# Editing a minibinder against an Oceanospirillales ATP-binding cassette protein

The target was an ATP-binding cassette domain-containing protein from Oceanospirillales.

Target sequence: MQGILQLRSISLSFGSEPIIQGLNLTVQPGEIVALMGPSGCGKSTFLSALCGLIPEQFQFSGEVLLGQQNLTQLPLAKRQVGMLFQEDLLFPHMSVKGNLAFALPQGLSRHERHHQVMVLLDEVGMTALADRDPATLSGGQKARISLLRTLLAKPQLLLLDEPFSKLDQVTRSQFRQLVWSYITRYQLPTLLVTHDSADIPGHCSQVIQLPYLGSTLC

Starting minibinder (63 residues): MELTKEEILKLFKIMAKLDPEFAEEILKTHPSVEEYVEEFLDGFKENSANLKHLLETAIARNQ

Computed backbone of the complex, before any changes:
Amino acid sequence: MQGILQLRSISLSFGSEPIIQGLNLTVQPGEIVALMGPSGCGKSTFLSALCGLIPEQFQFSGEVLLGQQNLTQLPLAKRQVGMLFQEDLLFPHMSVKGNLAFALPQGLSRHERHHQVMVLLDEVGMTALADRDPATLSGGQKARISLLRTLLAKPQLLLLDEPFSKLDQVTRSQFRQLVWSYITRYQLPTLLVTHDSADIPGHCSQVIQLPYLGSTLC
Amino acid sequence: MELTKEEILKLFKIMAKLDPEFAEEILKTHPSVEEYVEEFLDGFKENSANLKHLLETAIARNQ
């Protein structure tokens, strides 16, 4: 059972320039919340900060909770966060199955590693590509392999950083549906960063515009 | 926190030990794991934050 993501009083600034002030957000398992804003406004930095990777000159405050666990002080590797980036980051000269096996949890036998990889490849119809070099894949195929690698690490929270932006329109539509289906299946609380409203699913529960400067009730 | 070449090389050697086919695939195209890591780092310089996420997760998982 996946936990609920809670962001409590999150603030993010670059020097004295506020990007997010006092964001409170709850993201249920399987729920997608989108963050929108112009290029360079801090969307990717926000996702990095949720991973515990706060760039120089940025200040981040508030709490990040997932289920019963407070992630705020945990290092990146302990937060159980999966990220899908615009760039697929597939290892060159290493087969598709080798790239996927890289993400597997410690302690699996060689047979178990192979089995888990092949099951996921079968689900996306790519078992025939298991021995291929990623350089021979289409953009849509690379994106799918990158998604599967992220999922094999068994994340409890999914962060999507412009994941569709390099794909042509048809491939983008197909890949979006695949991503949504896995979010629902694995019940992952999900934050989607995009600048394109076409990437926001119709069942997206909330769209947040950056900069988010909170209420001005005073 | 900046990943060092030494940390990345240690990770790839651990992965090669856990999965001998991982080492075999590298050695088909490169004379050593060290040379693969150097090419790997050059190819991904511009995506350093994304690379950091991927590699630090793997390092922690294998410790």
């Amino acid at each position: 059972m996946q936990g609920i993501l809670q962001l409590r009083s999150i603030s993010l600034s670059f020097g004295s320039e506020p990007i997010i002030q006092g964001l409170n957000l709850t993201v249920q398992p399987g729920e997608i919340v989108a963050l929108m804003g112009p290029s360079g406004c801090g969307k990717s930095t926000f996702l990095s900060a949720l991973c515990g990777l706060i760039p120089e000159q940025f200040q981040f405050s508030g709490e990040v909770l997932l289920g019963q666990q407070n992630l705020t002080q945990l290092p990146l590797a302990k937060r159980q966060v999966g990220m899908l980036f615009q760039e697929d980051l597939l290892f060159p000269h290493m087969s598709v199955k080798g790239n996927l096996a890289f993400a597997l949890p410690q302690g699996l036998s060689r047979h178990e590693r192979h089995h888990q990889v092949m099951v996921l490849l079968d689900e996306v119809g790519m078992t025939a590509l298991a021995d291929r070099d990623p350089a021979t894949l289409s953009g849509g195929q690379k994106a799918r392999i990158s998604l599967l690698r992220t999922l094999l690490a068994k994340p409890q929270l999914l962060l999507l950083d412009e994941p569709f932006s390099k794909l042509d329109q048809v491939t983008r539509s197909q890949f979006r549906q695949l991503v949504w289906s896995y979010i629902t299946r694995y019940q992952l609380p999900t934050l989607l960063v995009t600048h394109d409203s076409a990437d926001i699913p119709g069942h997206c529960s909330q769209v947040i515009q950056l900069p988010y400067l909170g209420s001005t009730l005073c | 926190m900046e990943l060092t070449k030494e940390e990345i090389l240690k990770l790839f050697k651990i992965m090669a030990k856990l999965d001998p086919e991982f080492a075999e695939e590298i050695l088909k195209t490169h004379p050593s794991v060290e040379e693969y890591v150097e090419e790997f780092l050059d190819g991904f310089k511009e995506n350093s934050a994304n690379l950091k996420h991927l590699l630090e997760t793997a390092i922690a998982r294998n410790q």

All structures and binding changes described here were predicted by computation, not measured.

## 1. I26T and A49E

In the starting binder, I26 on helix 2 packed against target M94, and A49 on helix 3 grazed target L53. Together, I26T and A49E were predicted to destabilize the complex, so the starting sequence remained the working design.

The variant could not be placed reliably on the target. A smaller, polar threonine may have suited the methionine poorly, or glutamate may have been unwelcome beside a leucine.

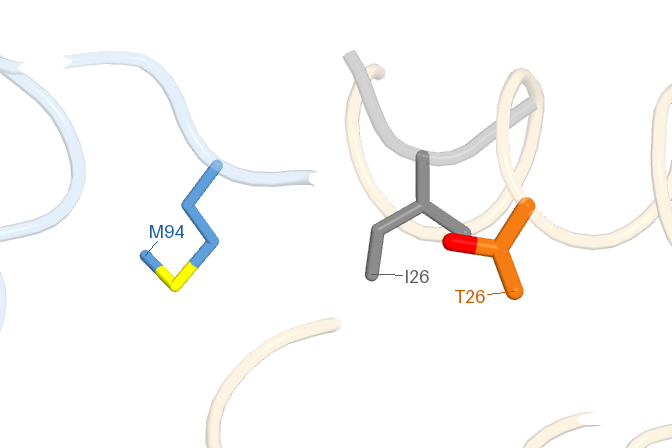
I26T beside target M94, with the old side chain in gray, the new one in orange and the target in blue. The close-ups each come from a single predicted structure, whose polar contacts are dashed; some don't hold up in repeat predictions, and the text doesn't count them.

## 2. E39I and E56T

These edits removed two glutamates from binder helix 3: E39, which brushed target H93, and E56, which lightly touched target L53, L76 and A77. The variant's predicted affinity sank below that of the working design, and it was dropped.

No dependable binding pose emerged, and the faint original contacts did not explain the loss.

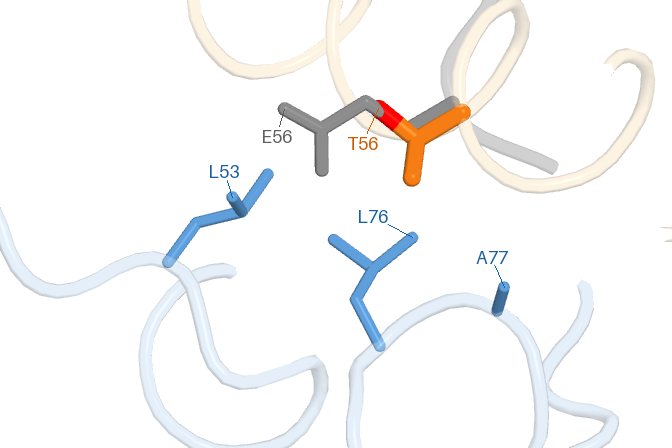
E56T with target L53, L76 and A77.

## 3. T29S, Y36D and R61L

Binder T29 rested on target H93, and binder Y36 hydrogen-bonded to the backbone of target P92. Binder R61 bonded to the backbone of target F102 and L104 while lying along A103, L104 and P105. The three edits produced far weaker predicted binding, and none was kept.

The binder's placement became uncertain. Leucine cannot donate arginine's side-chain hydrogen bonds, and aspartate lacks tyrosine's ring and reach, so either could have removed an anchor.

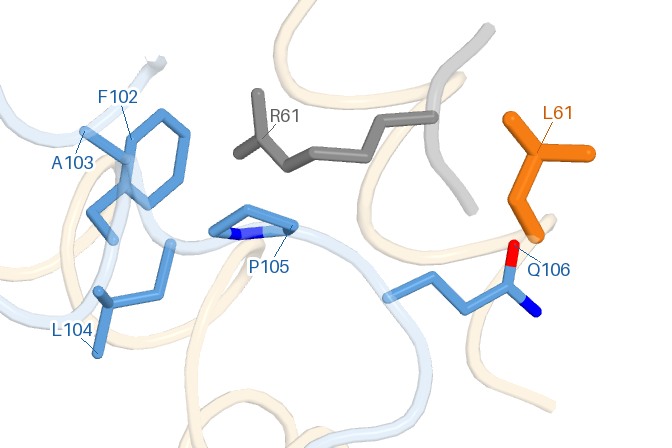
R61L with target F102, A103, L104, P105 and Q106, the variant overlaid on the earlier design's pose.

## 4. E21S, Y36K and E39P

Binder E21 formed a salt bridge with target R110. On binder helix 3, Y36 bonded to the backbone of target P92, and E39 just reached target H93. E21S, Y36K and E39P were predicted to make a much looser binder, and the working design stood.

There was no trustworthy pose to inspect. Serine could not keep the salt bridge, lysine removed an aromatic ring, and proline probably disturbed the helix. Both this variant and the previous one replaced Y36, which hinted at its importance without isolating it.

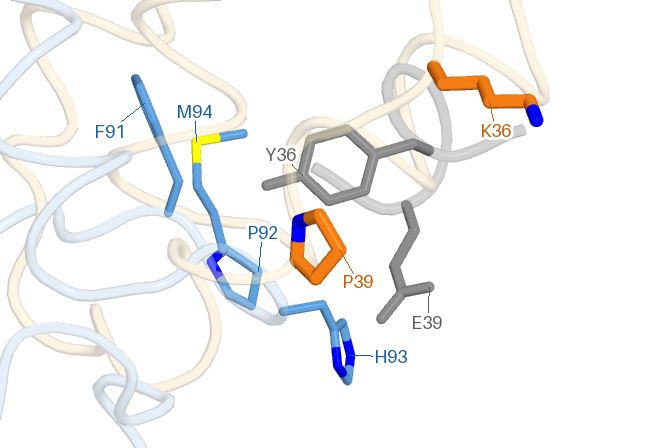
Y36K and E39P with target F91, P92, H93 and M94, the variant overlaid on the earlier design's pose.

## 5. N50Q

Binder N50, midway along helix 3, packed against target F85, and N50Q lengthened it by one carbon while keeping the amide. The edit stabilized the modelled complex and entered the working design.

Q50 still lay against target F85. Elsewhere, binder R61 gained packing and a backbone hydrogen bond with target A153, while binder E21 lost target R110 and binder I26 lost target M94. The benefit may have come from a small resettling of the interface, since position 50 itself gained no partner.

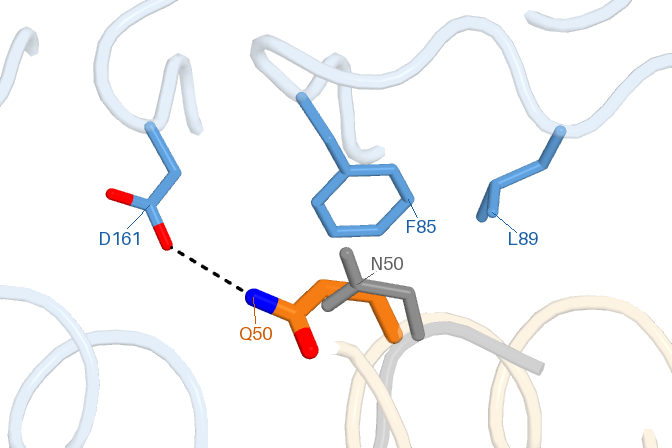
N50Q with target F85, L89 and D161.

## 6. L54E

Binder L54 on helix 3 sat against target F91, F102 and R149. With L54E, predicted affinity fell below that of the working design, so leucine stayed.

The variant had no well-defined pose. Although glutamate might have paired with the arginine, burying a charge beside two phenylalanines probably cost more than that pairing could repay.

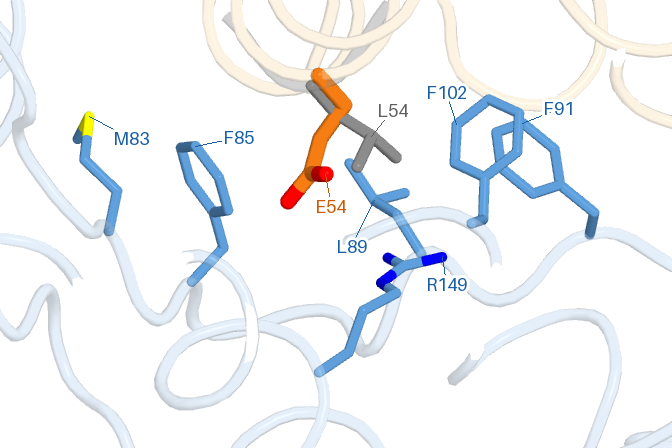
L54E with target M83, F85, L89, F91, F102 and R149.

## 7. F22Q, L54M and E56Q

Binder F22 on helix 2 contacted target H93 and M94. On binder helix 3, L54 met target F91, F102 and R149, and E56 skimmed target L76 and A77. The edits gave weaker predicted binding and were discarded.

New contacts could not be assigned with confidence. Trading an aromatic ring for a polar amide at position 22 was a plausible cause, though the more flexible methionine or the lost charge could have contributed.

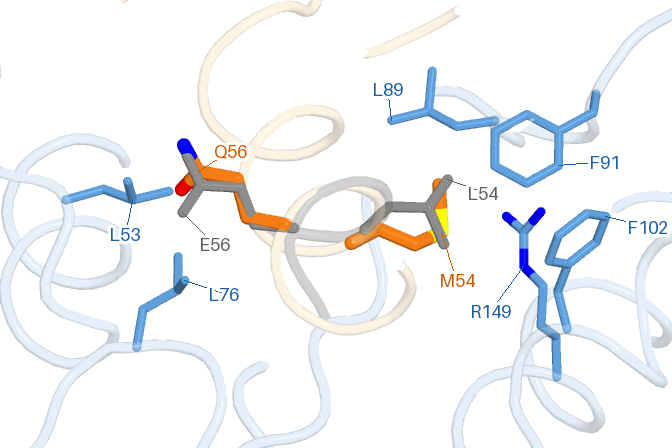
L54M and E56Q with target L53, L76, L89, F91, F102 and R149.

## 8. E46R and Q50N

E46R reversed the charge of a binder helix 3 residue with no steady target contact, and Q50N restored the shorter amide beside target F85. The pair was predicted to loosen binding, leaving the working design as it was.

The pose was unresolved. Undoing the earlier gain from N50Q may have been enough to explain this, so the effect of E46R remained unknown.

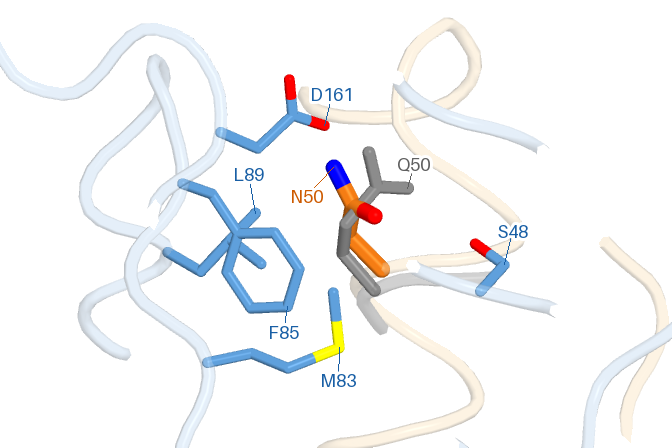
Q50N with target S48, M83, F85, L89 and D161.

## 9. I14E and H53L

Binder I14 on helix 1 leaned on target F102. Binder H53 on helix 3 contacted target C51, L76 and M83 and hydrogen-bonded to the backbone of V81. I14E and H53L greatly stabilized the predicted complex, and both joined the working design.

The binder shifted on the target. Its E14 made no lasting contact, and its L53 packed against target L76 and F85. Binder F12 reached target F91, binder D19 formed a salt bridge with target R113, and binder E21 returned to target R110, while binder L11, Y36 and F40 each gave up an earlier interaction. Leucine plausibly suited this nonpolar patch better than histidine, but either edit could have driven the shift.

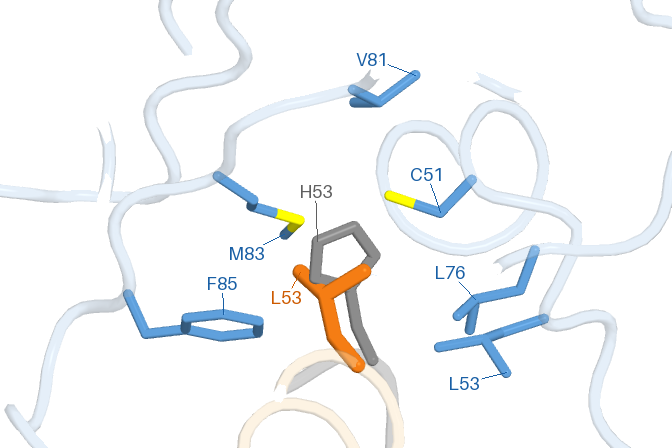
Binder H53L with target C51, L53, L76, V81, M83 and F85.

## 10. L53Y

Binder L53, which lay against target L76 and F85, became tyrosine. The variant's predicted affinity stayed about level with the working design, which kept leucine.

Y53 retained both contacts, added target G82 and M83, and hydrogen-bonded to the backbone of V81 and M83. The extra contacts brought no clear benefit, perhaps because the bonds only repaid the cost of taking the hydroxyl out of water.

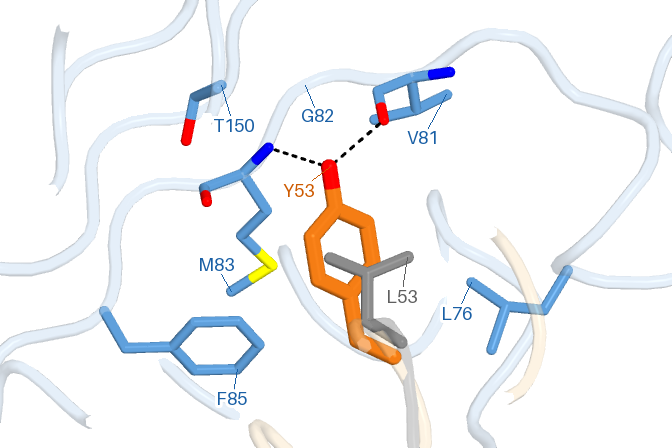
Binder L53Y with target L76, V81, G82, M83, F85 and T150.

## 11. Q50N and L53Y

In the shifted pose, binder Q50 packed against target F85 and L89 and bonded to the backbone of E87 and L89. Binder L53 touched target L76 and F85. Q50N with L53Y produced essentially unaltered predicted binding and was not adopted.

N50 kept the packing and the bond to target E87 but lost the bond to L89, while Y53 again bonded to target V81 and M83. Binder A49 also met target F85. This part of the interface appeared to tolerate different hydrogen-bond patterns.

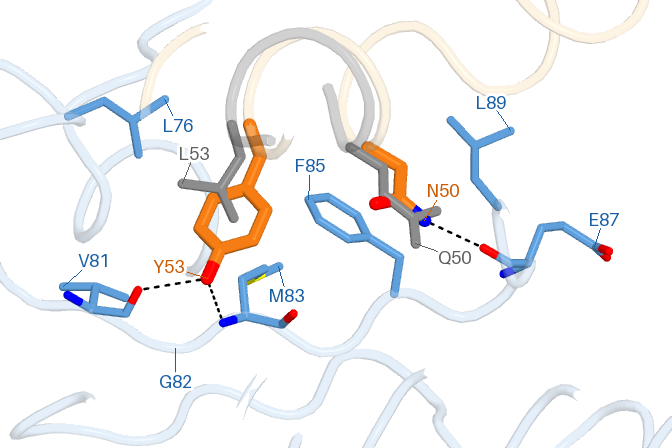
Binder L53Y and Q50N with target L76, V81, G82, M83, F85, E87 and L89.

## 12. Q50N

Q50N alone shortened the binder residue that contacted target F85, E87 and L89. It was predicted to make the binder neither tighter nor looser, and Q50 was retained.

Again the hydrogen bond to target L89 disappeared and binder A49 settled against target F85, possibly in compensation. Glutamine's advantage in variant 5 therefore seemed to depend on the earlier sequence and pose.

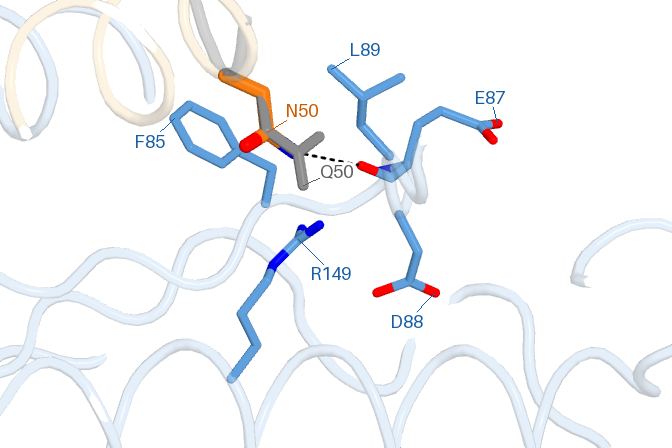
Q50N with target F85, E87, D88, L89 and R149.

## 13. M15N, G43L and L53Y

Binder M15 on helix 1 packed against target F102. On binder helix 3, G43 had no steady partner, and L53 touched target L76 and F85. The three edits stabilized the modelled complex and were carried into the working design.

N15 only grazed target F102, L43 covered target L89 and P92, and Y53 bonded to the backbone of target V81 and M83. Binder D19 exchanged its salt bridge to target R113 for a hydrogen bond to Q106. G43L was an attractive explanation, since leucine adds nonpolar surface and favors a helix more than glycine does. However, only L53Y had been tried alone, with little effect, so the credit could not be assigned.

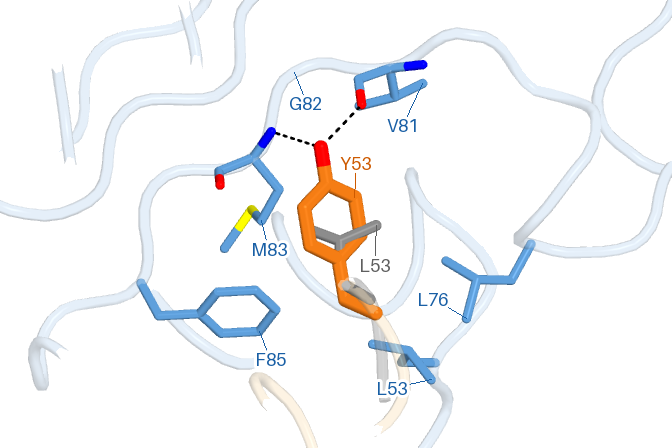
Binder L53Y with target L53, L76, V81, G82, M83 and F85.

## 14. N47H and Y53L

Binder N47 on helix 3 touched target L89. Binder Y53 packed against target L76, M83 and F85 and bonded to the backbone of V81 and M83. With N47H and Y53L, predicted affinity held roughly level, and the working design was unchanged.

H47 still met target L89, and binder L53 kept target L76 and F85 without the hydrogen bonds. Several contacts around target P92 and H93 rearranged. As in variant 10, the tyrosine's bonds appeared dispensable.

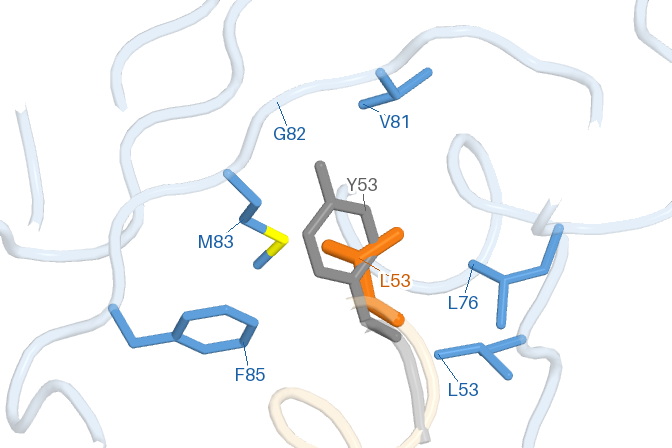
Binder Y53L with target L53, L76, V81, G82, M83 and F85.

## 15. Y53F

Y53F removed only the hydroxyl through which binder Y53 bonded to target V81 and M83. The result was about the same predicted binding, and tyrosine stayed.

F53 nestled against target C51, L76, G82, M83 and F85. This was the cleanest evidence that the site depended more on nonpolar packing than on hydrogen bonds.

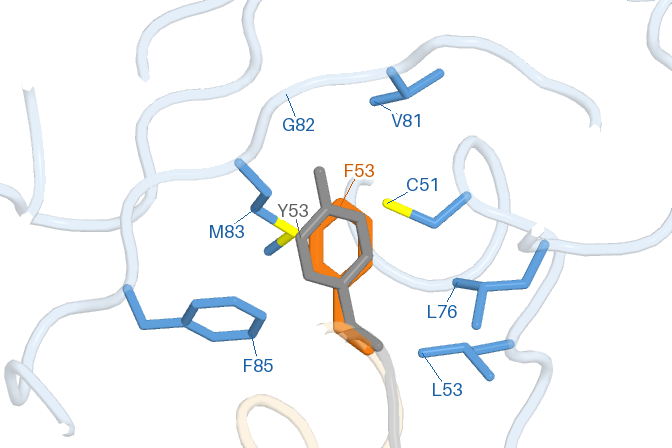
Binder Y53F with target C51, L53, L76, V81, G82, M83 and F85.

## 16. E25S and Y53I

Binder E25 on helix 2 lay against target M94, and binder Y53 occupied the patch of target L76, M83 and F85. E25S and Y53I made no clear difference to predicted binding strength, and neither was kept.

S25 touched target H93 instead, and I53 packed against target L53, L76 and F85. A branched aliphatic side chain apparently sufficed here, and the charge at binder position 25 seemed unnecessary in this combination.

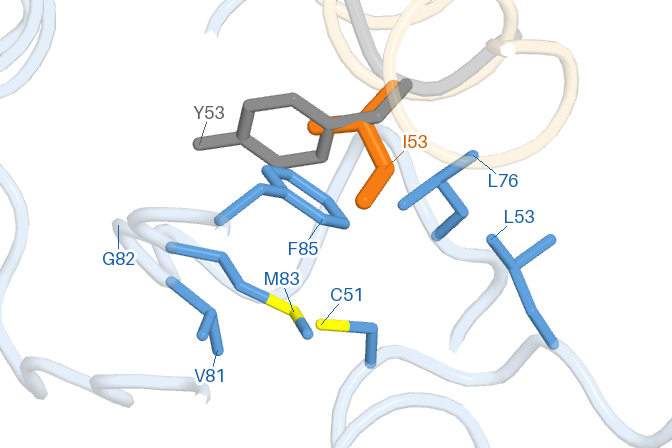
Binder Y53I with target C51, L53, L76, V81, G82, M83 and F85.

## 17. F22L

Binder F22 now sat among target F91, H93, M94 and F102, with its backbone hydrogen-bonded to H93. F22L strongly destabilized the predicted complex and was rejected.

L22 reached only target M94. Binder D19 lost target Q106 and binder E21 lost target R110, although binder L11 and F12 gained target F102. Leucine was probably too small to span the site as the flat ring had, so being hydrophobic was not enough.

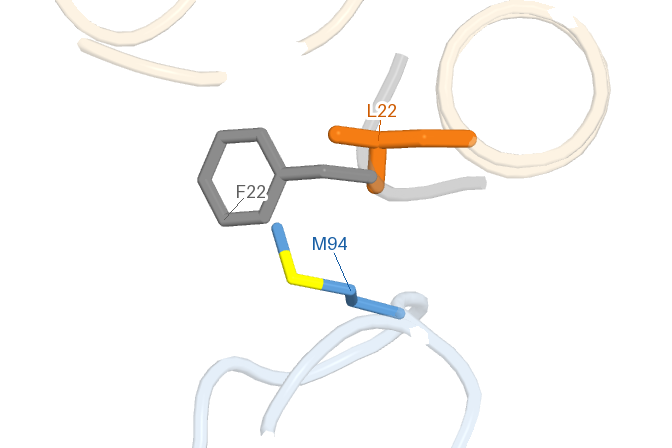
F22L with target M94, the old binder overlaid on the new pose.

## 18. F22Y and Y53A

F22Y added a hydroxyl to the binder ring lying among target F91, H93, M94 and F102. Y53A removed the binder ring that covered target L76, M83 and F85. Predicted affinity sank far below that of the working design, which was retained.

Y22 kept only target M94 and F102, and A53 scarcely reached its patch. Binder D19 and E21 again lost target Q106 and R110, respectively. The hydroxyl may have displaced the ring, alanine may have left a gap, or both.

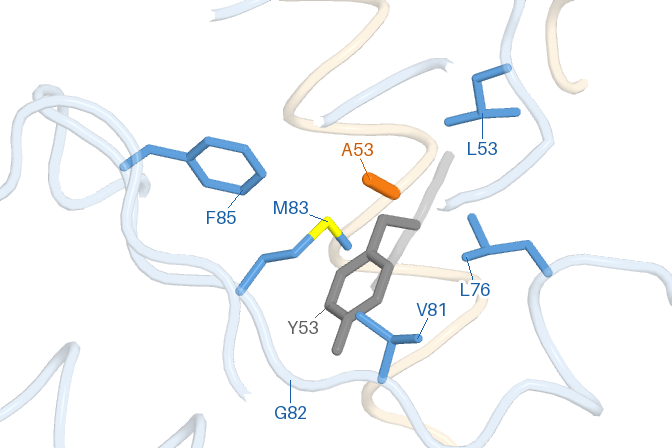
Binder Y53A with target L53, L76, V81, G82, M83 and F85.

## The final design

The best design was variant 13, which carried I14E, M15N, G43L, N50Q and H53Y relative to the start. It had a confidently modelled interface and far better predicted binding than the starting binder.

Final sequence: MELTKEEILKLFKENAKLDPEFAEEILKTHPSVEEYVEEFLDLFKENSAQLKYLLETAIARNQ

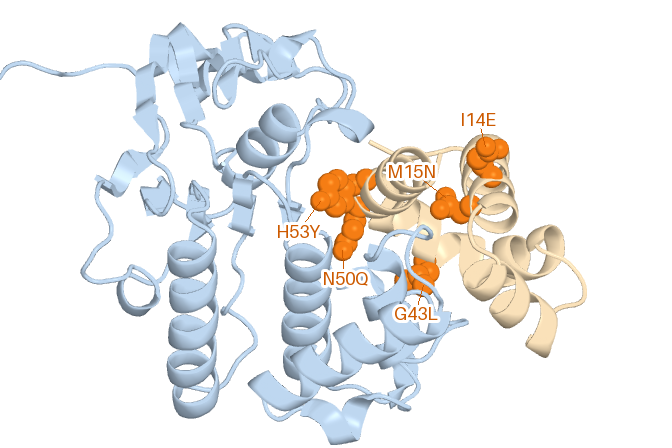
The whole final complex, with the target in pale blue, the binder in pale orange and the side chains that differ from the start as orange spheres.

## What this target wants from a binder

The predictions favored a nonpolar core over target F91, M94 and F102, with phenylalanine at binder position 22 and leucine at 54. Single edits supported both choices. Binder position 53, facing target L76 and F85, was more permissive: leucine, tyrosine and phenylalanine fared alike, as did isoleucine alongside E25S.

Around that core, the predictions favored glutamine at binder position 50, though asparagine matched it after the pose shifted. Leucine at 43, over target L89 and P92, belonged to a favorable combination. Binder Y36 near target P92 and H93, binder R61 bonding to the backbone around target F102, and binder E21 pairing with target R110 and R113 all looked worth keeping, although each was changed only alongside other edits.

The predictions argued against shrinking binder F22 to leucine or placing a negative charge at 54. With less certainty, they also disfavored polar groups at 22, alanine at 53, charged residues at 36 and proline at 39. Extra hydrogen bonds did not by themselves improve predicted binding where the packing was already adequate.